Biochemist: What is the target, and where does the binder sit on it?

Structural biologist: It is a winged helix-turn-helix transcriptional regulator from Bacillota. The binder, a nanobody, is modelled against helices near the two ends of the chain and a neighbouring loop. All structures and outcomes here come from computation, not from experimental measurement.

Biochemist: The target sequence is: MQEKFYKQAMLFKAMADANRLLILEYLMDGERCACKILEQLPISQPTLSHHMKILCDCDLVSARKDGKWMHYSINNATFIQLNELLEGYLQKRDTKDDCAI

The starting nanobody, numbered sequentially along its chain, is: EVQLQASGGGFVQPGGSLRLSCAASGYLSDDSIIGWFRQAPGKEREFVSAISGNRRGRTYYADSVKGRFTISRDNSKNTVYLQMNSLRAEDTATYYCAPLDFLISVNRPDDEDYWGQGTQVTVSS

Backbone model:
């Protein structure tokens, strides 16, 4: 089934941006409101909202609304899938079937 | 394609233990990842633990349960277990087991067929 590879590619595309990687690094300290992220990063609120939509749409980041502010956190389940994917590439899967002739 | 059924919940006192079971209806491939999640009323579903089915059997835990919960997998019984020790009131929730699938939170937040009924764990307070 090729659908899972399209989903995996979307995940890597979402991570392929310096600002989004920086946001993820900042979220490693725990849940953050948008206001705190804007204090740490030299980006506008519309630019942050754009990045957070990308990160949330692929499930790298979870969002909850609290009053007028959005709060963001790392989605552990998605990062576990990433870790298992990368570990899979490090493991030999060659069970070559040698047919005698 | 694997259907999972969570069971083994109940009422326990703080400091008590429970073992949850996640029985699979079919073959669990070596690359399947089975996760436990929990949801208290009025709260978002949160990750608890996961175990891979690769040859290394890697385990993952949320910080809130590390050292208290142990996930394990018995492939001969197609079952994943969650041993919960030193239970606290904040562990009270409905517990779900599910395969980790890309976009679970986005595409499946209320999918009863995917999450199932879960199993209730209640720790008195």
């Amino acid at each position: 089934m090729q659908e899972k590879f399209y989903k995996q590619a979307m995940l890597f595309k979402a991570m392929a941006d310096a600002n989004r990687l920086l946001i993820l690094e900042y979220l490693m300290d725990g849940e953050r409101c948008a206001c705190k992220i804007l204090e740490q990063l030299p980006i506008s609120q519309p630019t942050l909202s754009h990045h957070m939509k990308i990160l949330c749409d692929c499930d790298l980041v979870s969002a909850r609304k609290d009053g007028k502010w959005m709060h963001y956190s790392i989605n552990n389940a998605t990062f576990i899938q990433l870790n298992e994917l990368l570990e899979g590439y490090l493991q030999k899967r060659d069970t070559k079937d040698d047919c005698a002739i | 394609e694997v259907q999972l059924q969570a069971s083994g919940g109940g009422f326990v006192q703080p400091g008590g233990s429970l073992r949850l079971s996640c029985a699979a209806s079919g073959y669990l491939s070596d690359d399947s990842i089975i996760g436990w999640f929990r949801q208290a009323p009025g709260k978002e579903r949160e990750f608890v633990s996961a175990i891979s089915g690769n040859r290394r059997g890697r385990t993952y835990y949320a910080d809130s349960v590390k050292g208290r919960f142990t996930i394990s997998r018995d492939n001969s019984k197609n079952t994943v277990y969650l041993q919960m020790n030193s239970l606290r009131a904040e562990d009270t929730a409905t517990y779900y087991c599910a395969p980790l699938d890309f976009l679970i939170s986005v595409n499946r937040p209320d999918d009863e067929d995917y999450w199932g009924q879960g199993t209730q764990v209640t720790v008195s307070s």

In the first round, L100->Q/L103->V changes two CDR3 residues. How does the binder compare with the starting design?

Structural biologist: It is predicted to bind worse. The binder's L100 lies against target A77, I80 and Q81, and its L103 against target C58. The variant cannot be placed reliably. Putting a polar amide on a largely nonpolar patch may be costly, but so may shortening the other leucine. We keep the starting design.

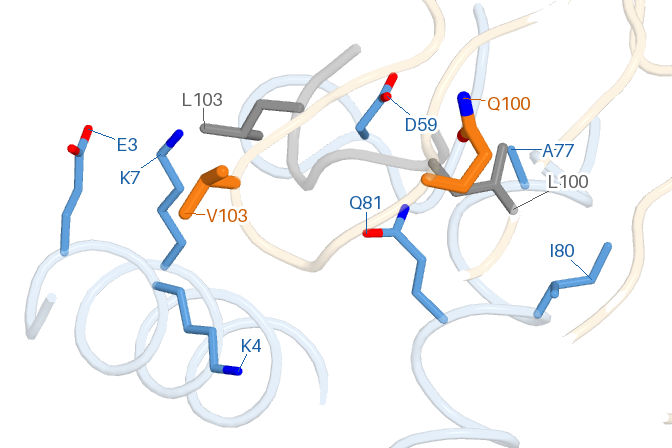
L100->Q/L103->V laid onto the earlier pose, with old side chains gray, new ones orange and target residues, including A77, I80 and Q81, blue. Throughout, dashed lines are the polar contacts of just the one model drawn; some don't hold up in repeat predictions, and the text doesn't count them.

Biochemist: Does F102->W/V106->P, also in CDR3, retain less affinity than the starting design?

Structural biologist: No, it is predicted to hold more, and it becomes the current lead. Phenylalanine touches target K7 and L11, with a backbone hydrogen bond to Q81. The larger tryptophan spans target K4, Q8, L11, Q81, L82 and L85, bridging two helices. Proline gives up valine's contact with target D59, and the binder's I104 and S105 lose their backbone bonds there. The broader ring is a plausible source of the gain, though proline may also help by stiffening the loop.

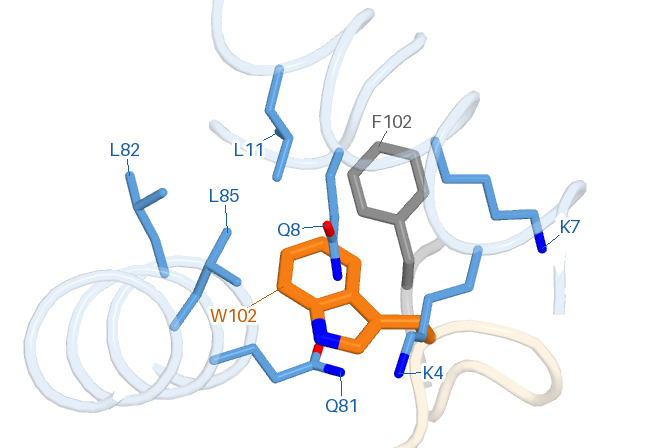
F102->W with target K4, K7, Q8, L11, Q81, L82 and L85.

Biochemist: True or false: S52->A/R56->Y, in CDR2, weakens the binder.

Structural biologist: False; predicted binding barely shifts, so the lead stays. Alanine rests against target E84 as serine does. Tyrosine loses arginine's salt bridge to target E87, but the binder's R58 gains one to E84, which may compensate.

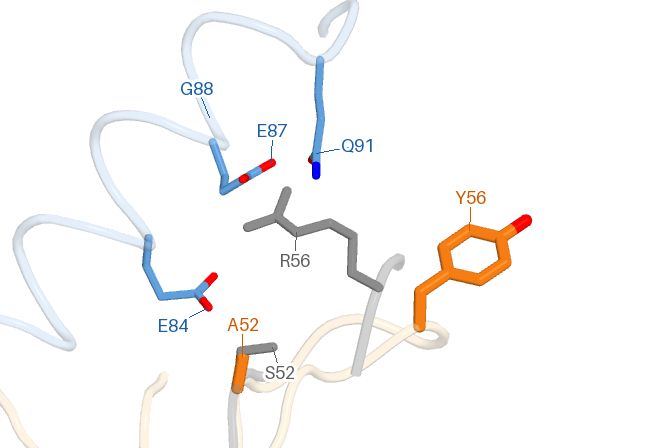
S52->A/R56->Y near target E84, E87 and Q91.

Biochemist: How does S52->Y alone compare with the current lead?

Structural biologist: It is expected to bind worse. Tyrosine still touches target E84, but the binder's N54 loses its hydrogen bond there. Its R56 and R58 both lose salt bridges to target E87, though R58 finds E84. I infer that the bulky ring disturbs the surrounding polar network.

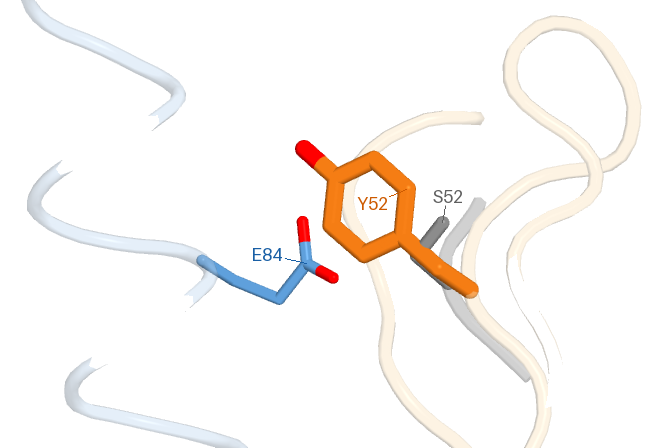
S52->Y beside target E84.

Biochemist: Does R55->K/W102->F, in CDR2 and CDR3, retain less affinity?

Structural biologist: Yes, it retains less in the prediction. Arginine only grazes target Q91 and K92, and lysine finds no lasting partner. Phenylalanine keeps most of tryptophan's contacts but loses target K4, and hydrogen bonds to target E84 and N75 disappear elsewhere. The smaller ring is a suspect, though this pair cannot settle it.

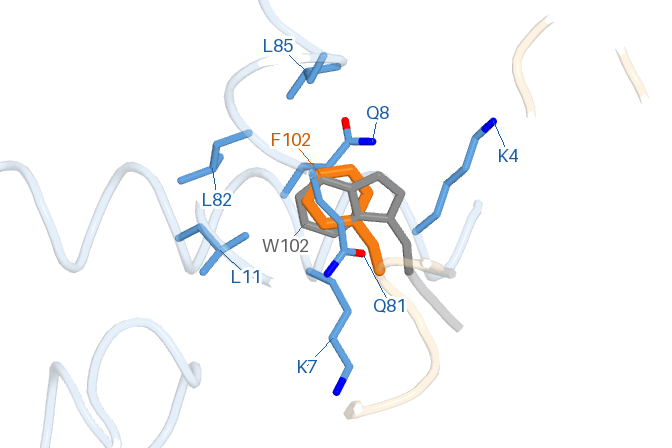
W102->F with target K4, Q8, L11, Q81, L82 and L85.

Biochemist: True or false: I33->L/W102->F, in CDR1 and CDR3, makes a weaker binder.

Structural biologist: True, it is modelled as weaker. Leucine keeps isoleucine's contacts with target Q81 and E84 and adds I80. This time phenylalanine holds target K4 but loses L82 and L85, while the binder's L100 leaves target A77 and I80. In both pairs, the smaller ring covers only part of tryptophan's site.

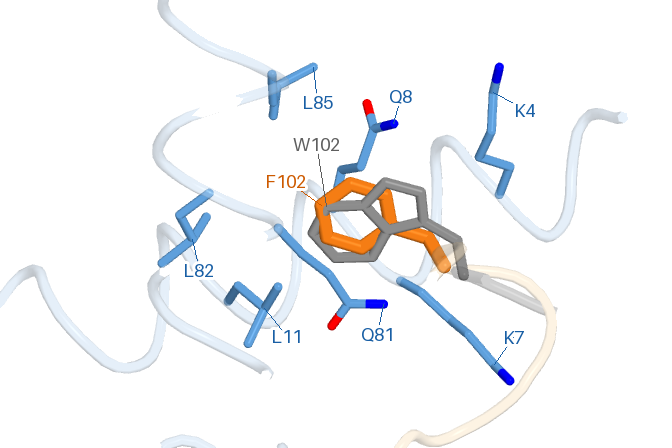
W102->F among target K4, K7, Q8, L11, L82 and L85.

Biochemist: Following L100->Y in CDR3, how does the binder compare?

Structural biologist: It is predicted to bind better, and it becomes the lead. Tyrosine keeps leucine's contacts with target A77 and Q81, gives up I80, and hydrogen bonds to the backbone of A77. A ring with a polar tip seems to suit this spot, covering surface while anchoring to the main chain. Elsewhere, the binder's D31 gains a salt bridge to target K4, although CDR2 loses bonds to target E84 and E87.

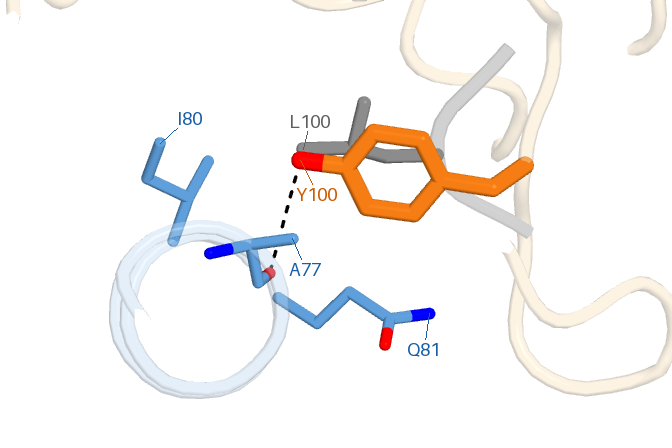
L100->Y with target A77, I80 and Q81.

Biochemist: Does S105->K, in CDR3, retain less affinity than that lead?

Structural biologist: Yes, far less is predicted. Serine only brushes target D59, and lysine does no more despite its complementary charge. The binder's Y100 loses its bond to target A77, and its W102 loses a backbone bond to target K7. The long side chain may unsettle the whole loop.

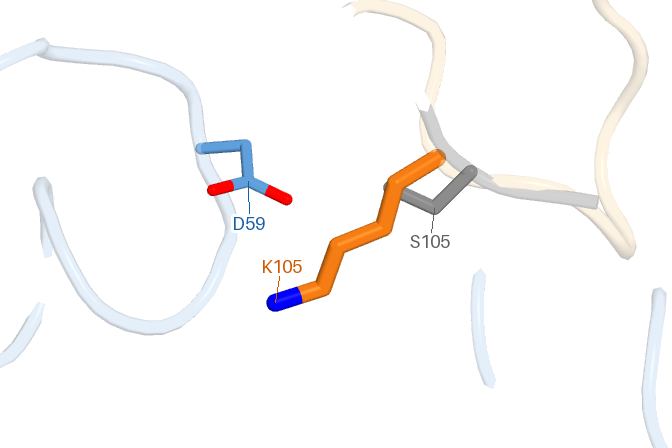
S105->K near target D59.

Biochemist: True or false: W102->F by itself weakens the binder.

Structural biologist: True, and the predicted loss is large. In the lead, tryptophan touches target K4, Q8, L11, Q81 and L85; with phenylalanine, no dependable binding arrangement emerges. This isolates the larger ring as important in the current lead, probably because it spans both helices more fully.

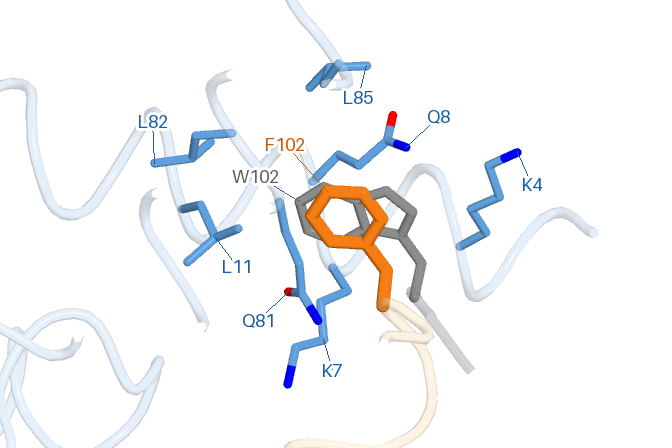
W102->F with target K4, Q8, L11, Q81 and L85.

Biochemist: How does D101->S/S105->K, both in CDR3, compare with the lead?

Structural biologist: It is computed to bind far worse. Aspartate's backbone hydrogen bond to target Q81 gives way to a glancing contact. Lysine now does form a salt bridge with target D59, but the binder's N107 loses its bond to that residue, and its Y100 loses the bond to target A77. An attractive charge pair does not guarantee a better interface.

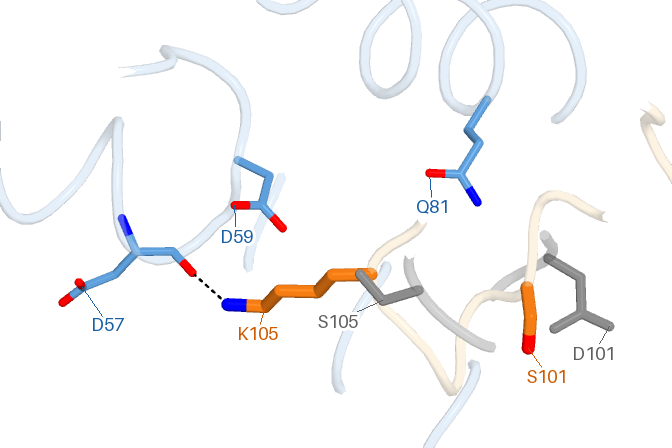
D101->S/S105->K with target D57, D59 and Q81.

Biochemist: Does A50->G/S105->N, in CDR2 and CDR3, retain less affinity?

Structural biologist: Yes, the prediction leaves it with much less. Glycine loses alanine's light contact with target I80, while asparagine gains a hydrogen bond to target D59. These contacts do not explain so large a drop, and neither mutation can be singled out.

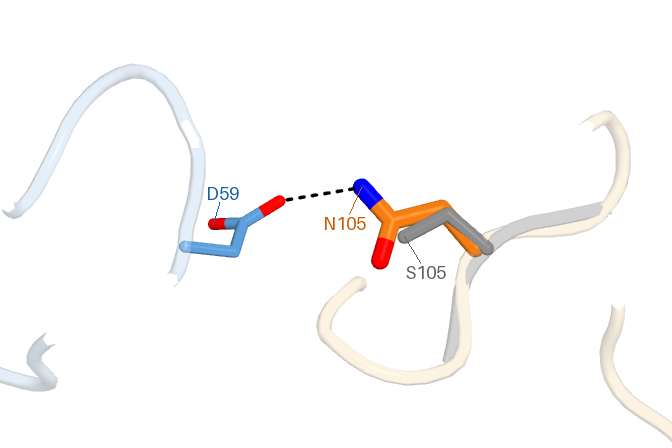
S105->N beside target D59.

Biochemist: True or false: N107->L, in CDR3, makes the binder weaker.

Structural biologist: True, it is expected to be much weaker. Asparagine hydrogen bonds to target D59 and N75. Leucine touches both but its side chain can bond to neither, and the binder's Y100 loses its bond to target A77. This polar spot appears to need a polar partner.

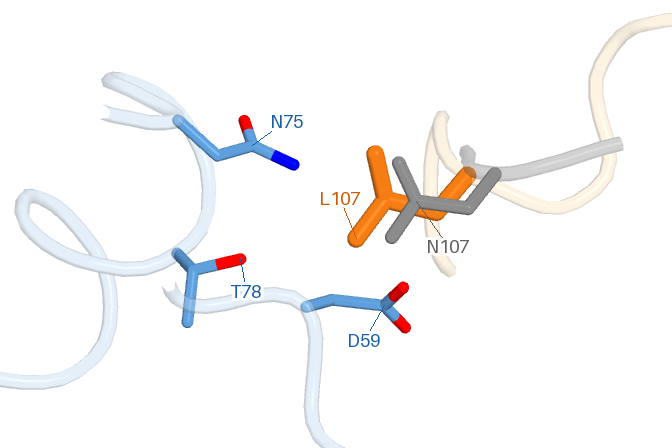
N107->L with target D59, N75 and T78.

Biochemist: Following Y100->Q, how does the binder fare against the lead?

Structural biologist: Far worse, by prediction. Glutamine still touches target Q81 but loses both the contact with A77 and the bond to its backbone. Other CDR3 bonds, to target K7 and D59, go too. Polarity alone seems insufficient without tyrosine's reach and rigid ring.

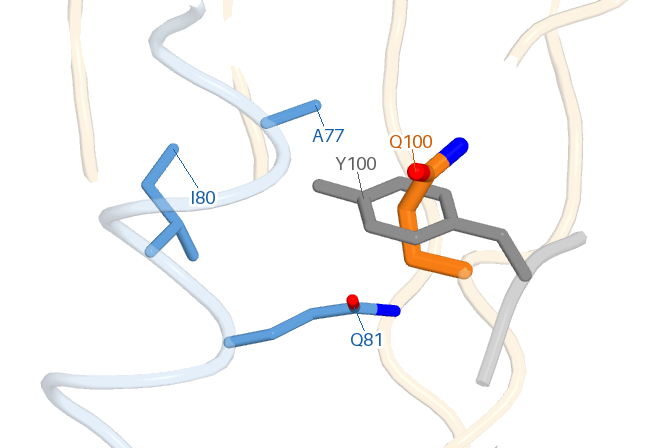
Y100->Q with target A77, I80 and Q81.

Biochemist: Does D101->E/W102->F retain less affinity?

Structural biologist: Yes, far less in the model. The lead uses these residues for a backbone bond to target Q81 and the contact across two helices, whereas the variant has no trustworthy placement. Phenylalanine alone has that effect, so we learn little about glutamate beyond its failure to compensate.

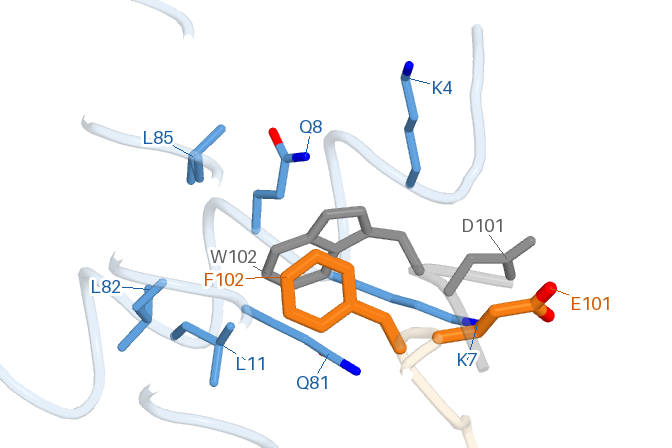
D101->E/W102->F with target K4, Q8, L11, Q81 and L85.

Biochemist: True or false: D31->K/Y100->G, in CDR1 and CDR3, weakens binding.

Structural biologist: True; predicted binding falls sharply, and the docking is uncertain. Lysine replaces the acidic partner of target K4 with a like charge, while glycine removes the ring that meets target A77 and Q81. Either could be responsible.

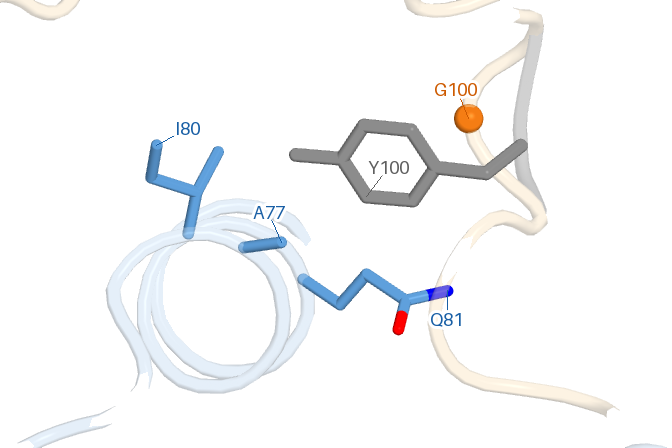
Y100->G laid onto the earlier pose, with target A77, I80 and Q81.

Biochemist: How does S52->P/G53->M, in CDR2, compare with the current lead?

Structural biologist: It is predicted to bind better, and we carry both mutations forward. Proline rests against target E84 as serine does, and position 53 makes no steady contact either way. The changes lie elsewhere: the binder's N54 bonds to target E84, its R56 touches target E87 and its S105 bonds to target D59, while a few other contacts lapse. The pair may hold the loop in a more suitable shape, but I cannot divide the credit.

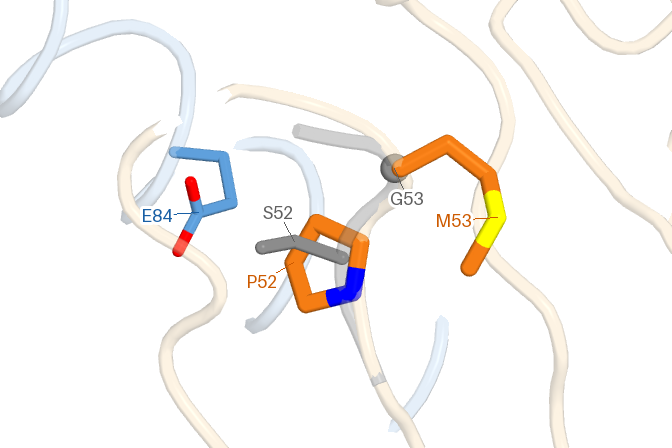
S52->P/G53->M beside target E84.

Biochemist: Does I33->L alone retain less affinity than that lead?

Structural biologist: Yes, it is computed to retain less. Isoleucine sits against target Q81, whereas leucine only skims I80, Q81 and E84. The binder's R56 and Y100 lose their bonds to the backbone of target E84 and A77, respectively. The two side chains are the same size, so the branching position probably matters.

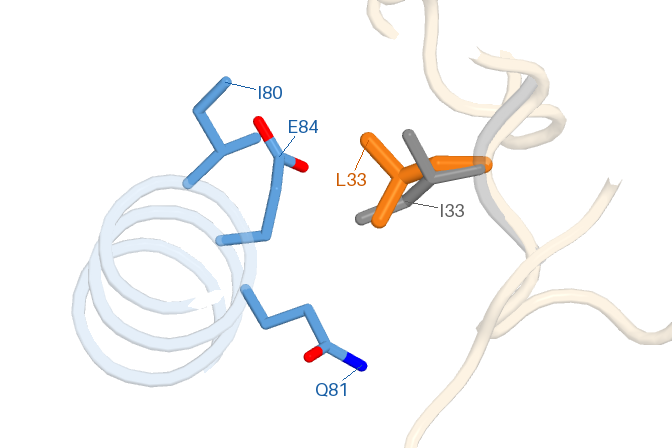
I33->L with target I80, Q81 and E84.

Biochemist: True or false: R58->T/W102->N, in CDR2 and CDR3, makes a weaker binder.

Structural biologist: True, it is predicted to be far weaker, and the binder shifts on the target. Threonine loses arginine's salt bridge to target E87, and asparagine keeps none of tryptophan's contacts. Bonds to target Q81, E84 and Q91 also vanish. Losing the ring fits the earlier rounds, though the lost charge may contribute.

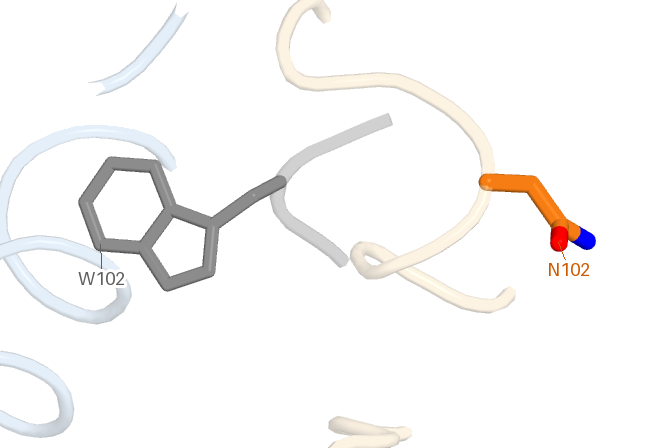
W102->N with the old binder laid onto the new pose and no target residue close enough to draw.

Biochemist: Which design comes out best overall?

Structural biologist: The one carrying S52->P/G53->M/L100->Y/F102->W/V106->P. It is predicted to bind far better than the starting design, with a confidently modelled interface.

Its sequence is: EVQLQASGGGFVQPGGSLRLSCAASGYLSDDSIIGWFRQAPGKEREFVSAIPMNRRGRTYYADSVKGRFTISRDNSKNTVYLQMNSLRAEDTATYYCAPYDWLISPNRPDDEDYWGQGTQVTVSS

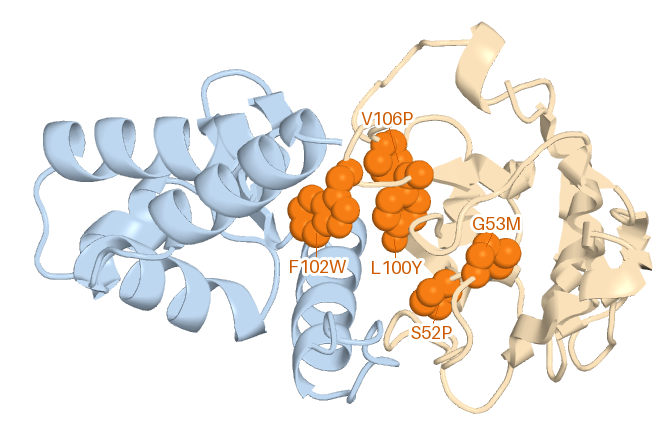
The final complex, with the target pale blue, the binder pale orange and side chains that differ from the start as orange spheres.

Biochemist: So what does this target want from a binder?

Structural biologist: The predictions favor two aromatic anchors in CDR3: tryptophan at 102, spanning target K4, Q8, L11, Q81 and L85, and tyrosine at 100, bonding to the backbone of target A77. They also favor asparagine at 107 and serine at 105, facing target D59, and isoleucine at 33 against target Q81.

Around that core, the best model pairs the binder's D31 with target K4, and its N54, R56 and R58 with the acidic patch at target E84 and E87, although R56 is replaceable in an earlier lead. Framework residues F47 and Y60 cover target I80, but neither is varied. Binder position 52 appears to suit a compact side chain, with proline favored alongside methionine at 53.

The predictions argue against a smaller ring at binder position 102, glutamine or glycine at 100, tyrosine at 52, lysine at 105, and leucine at 33 or 107. They favor judging a new contact together with its neighbours, since a bond gained in one place often comes with others lost.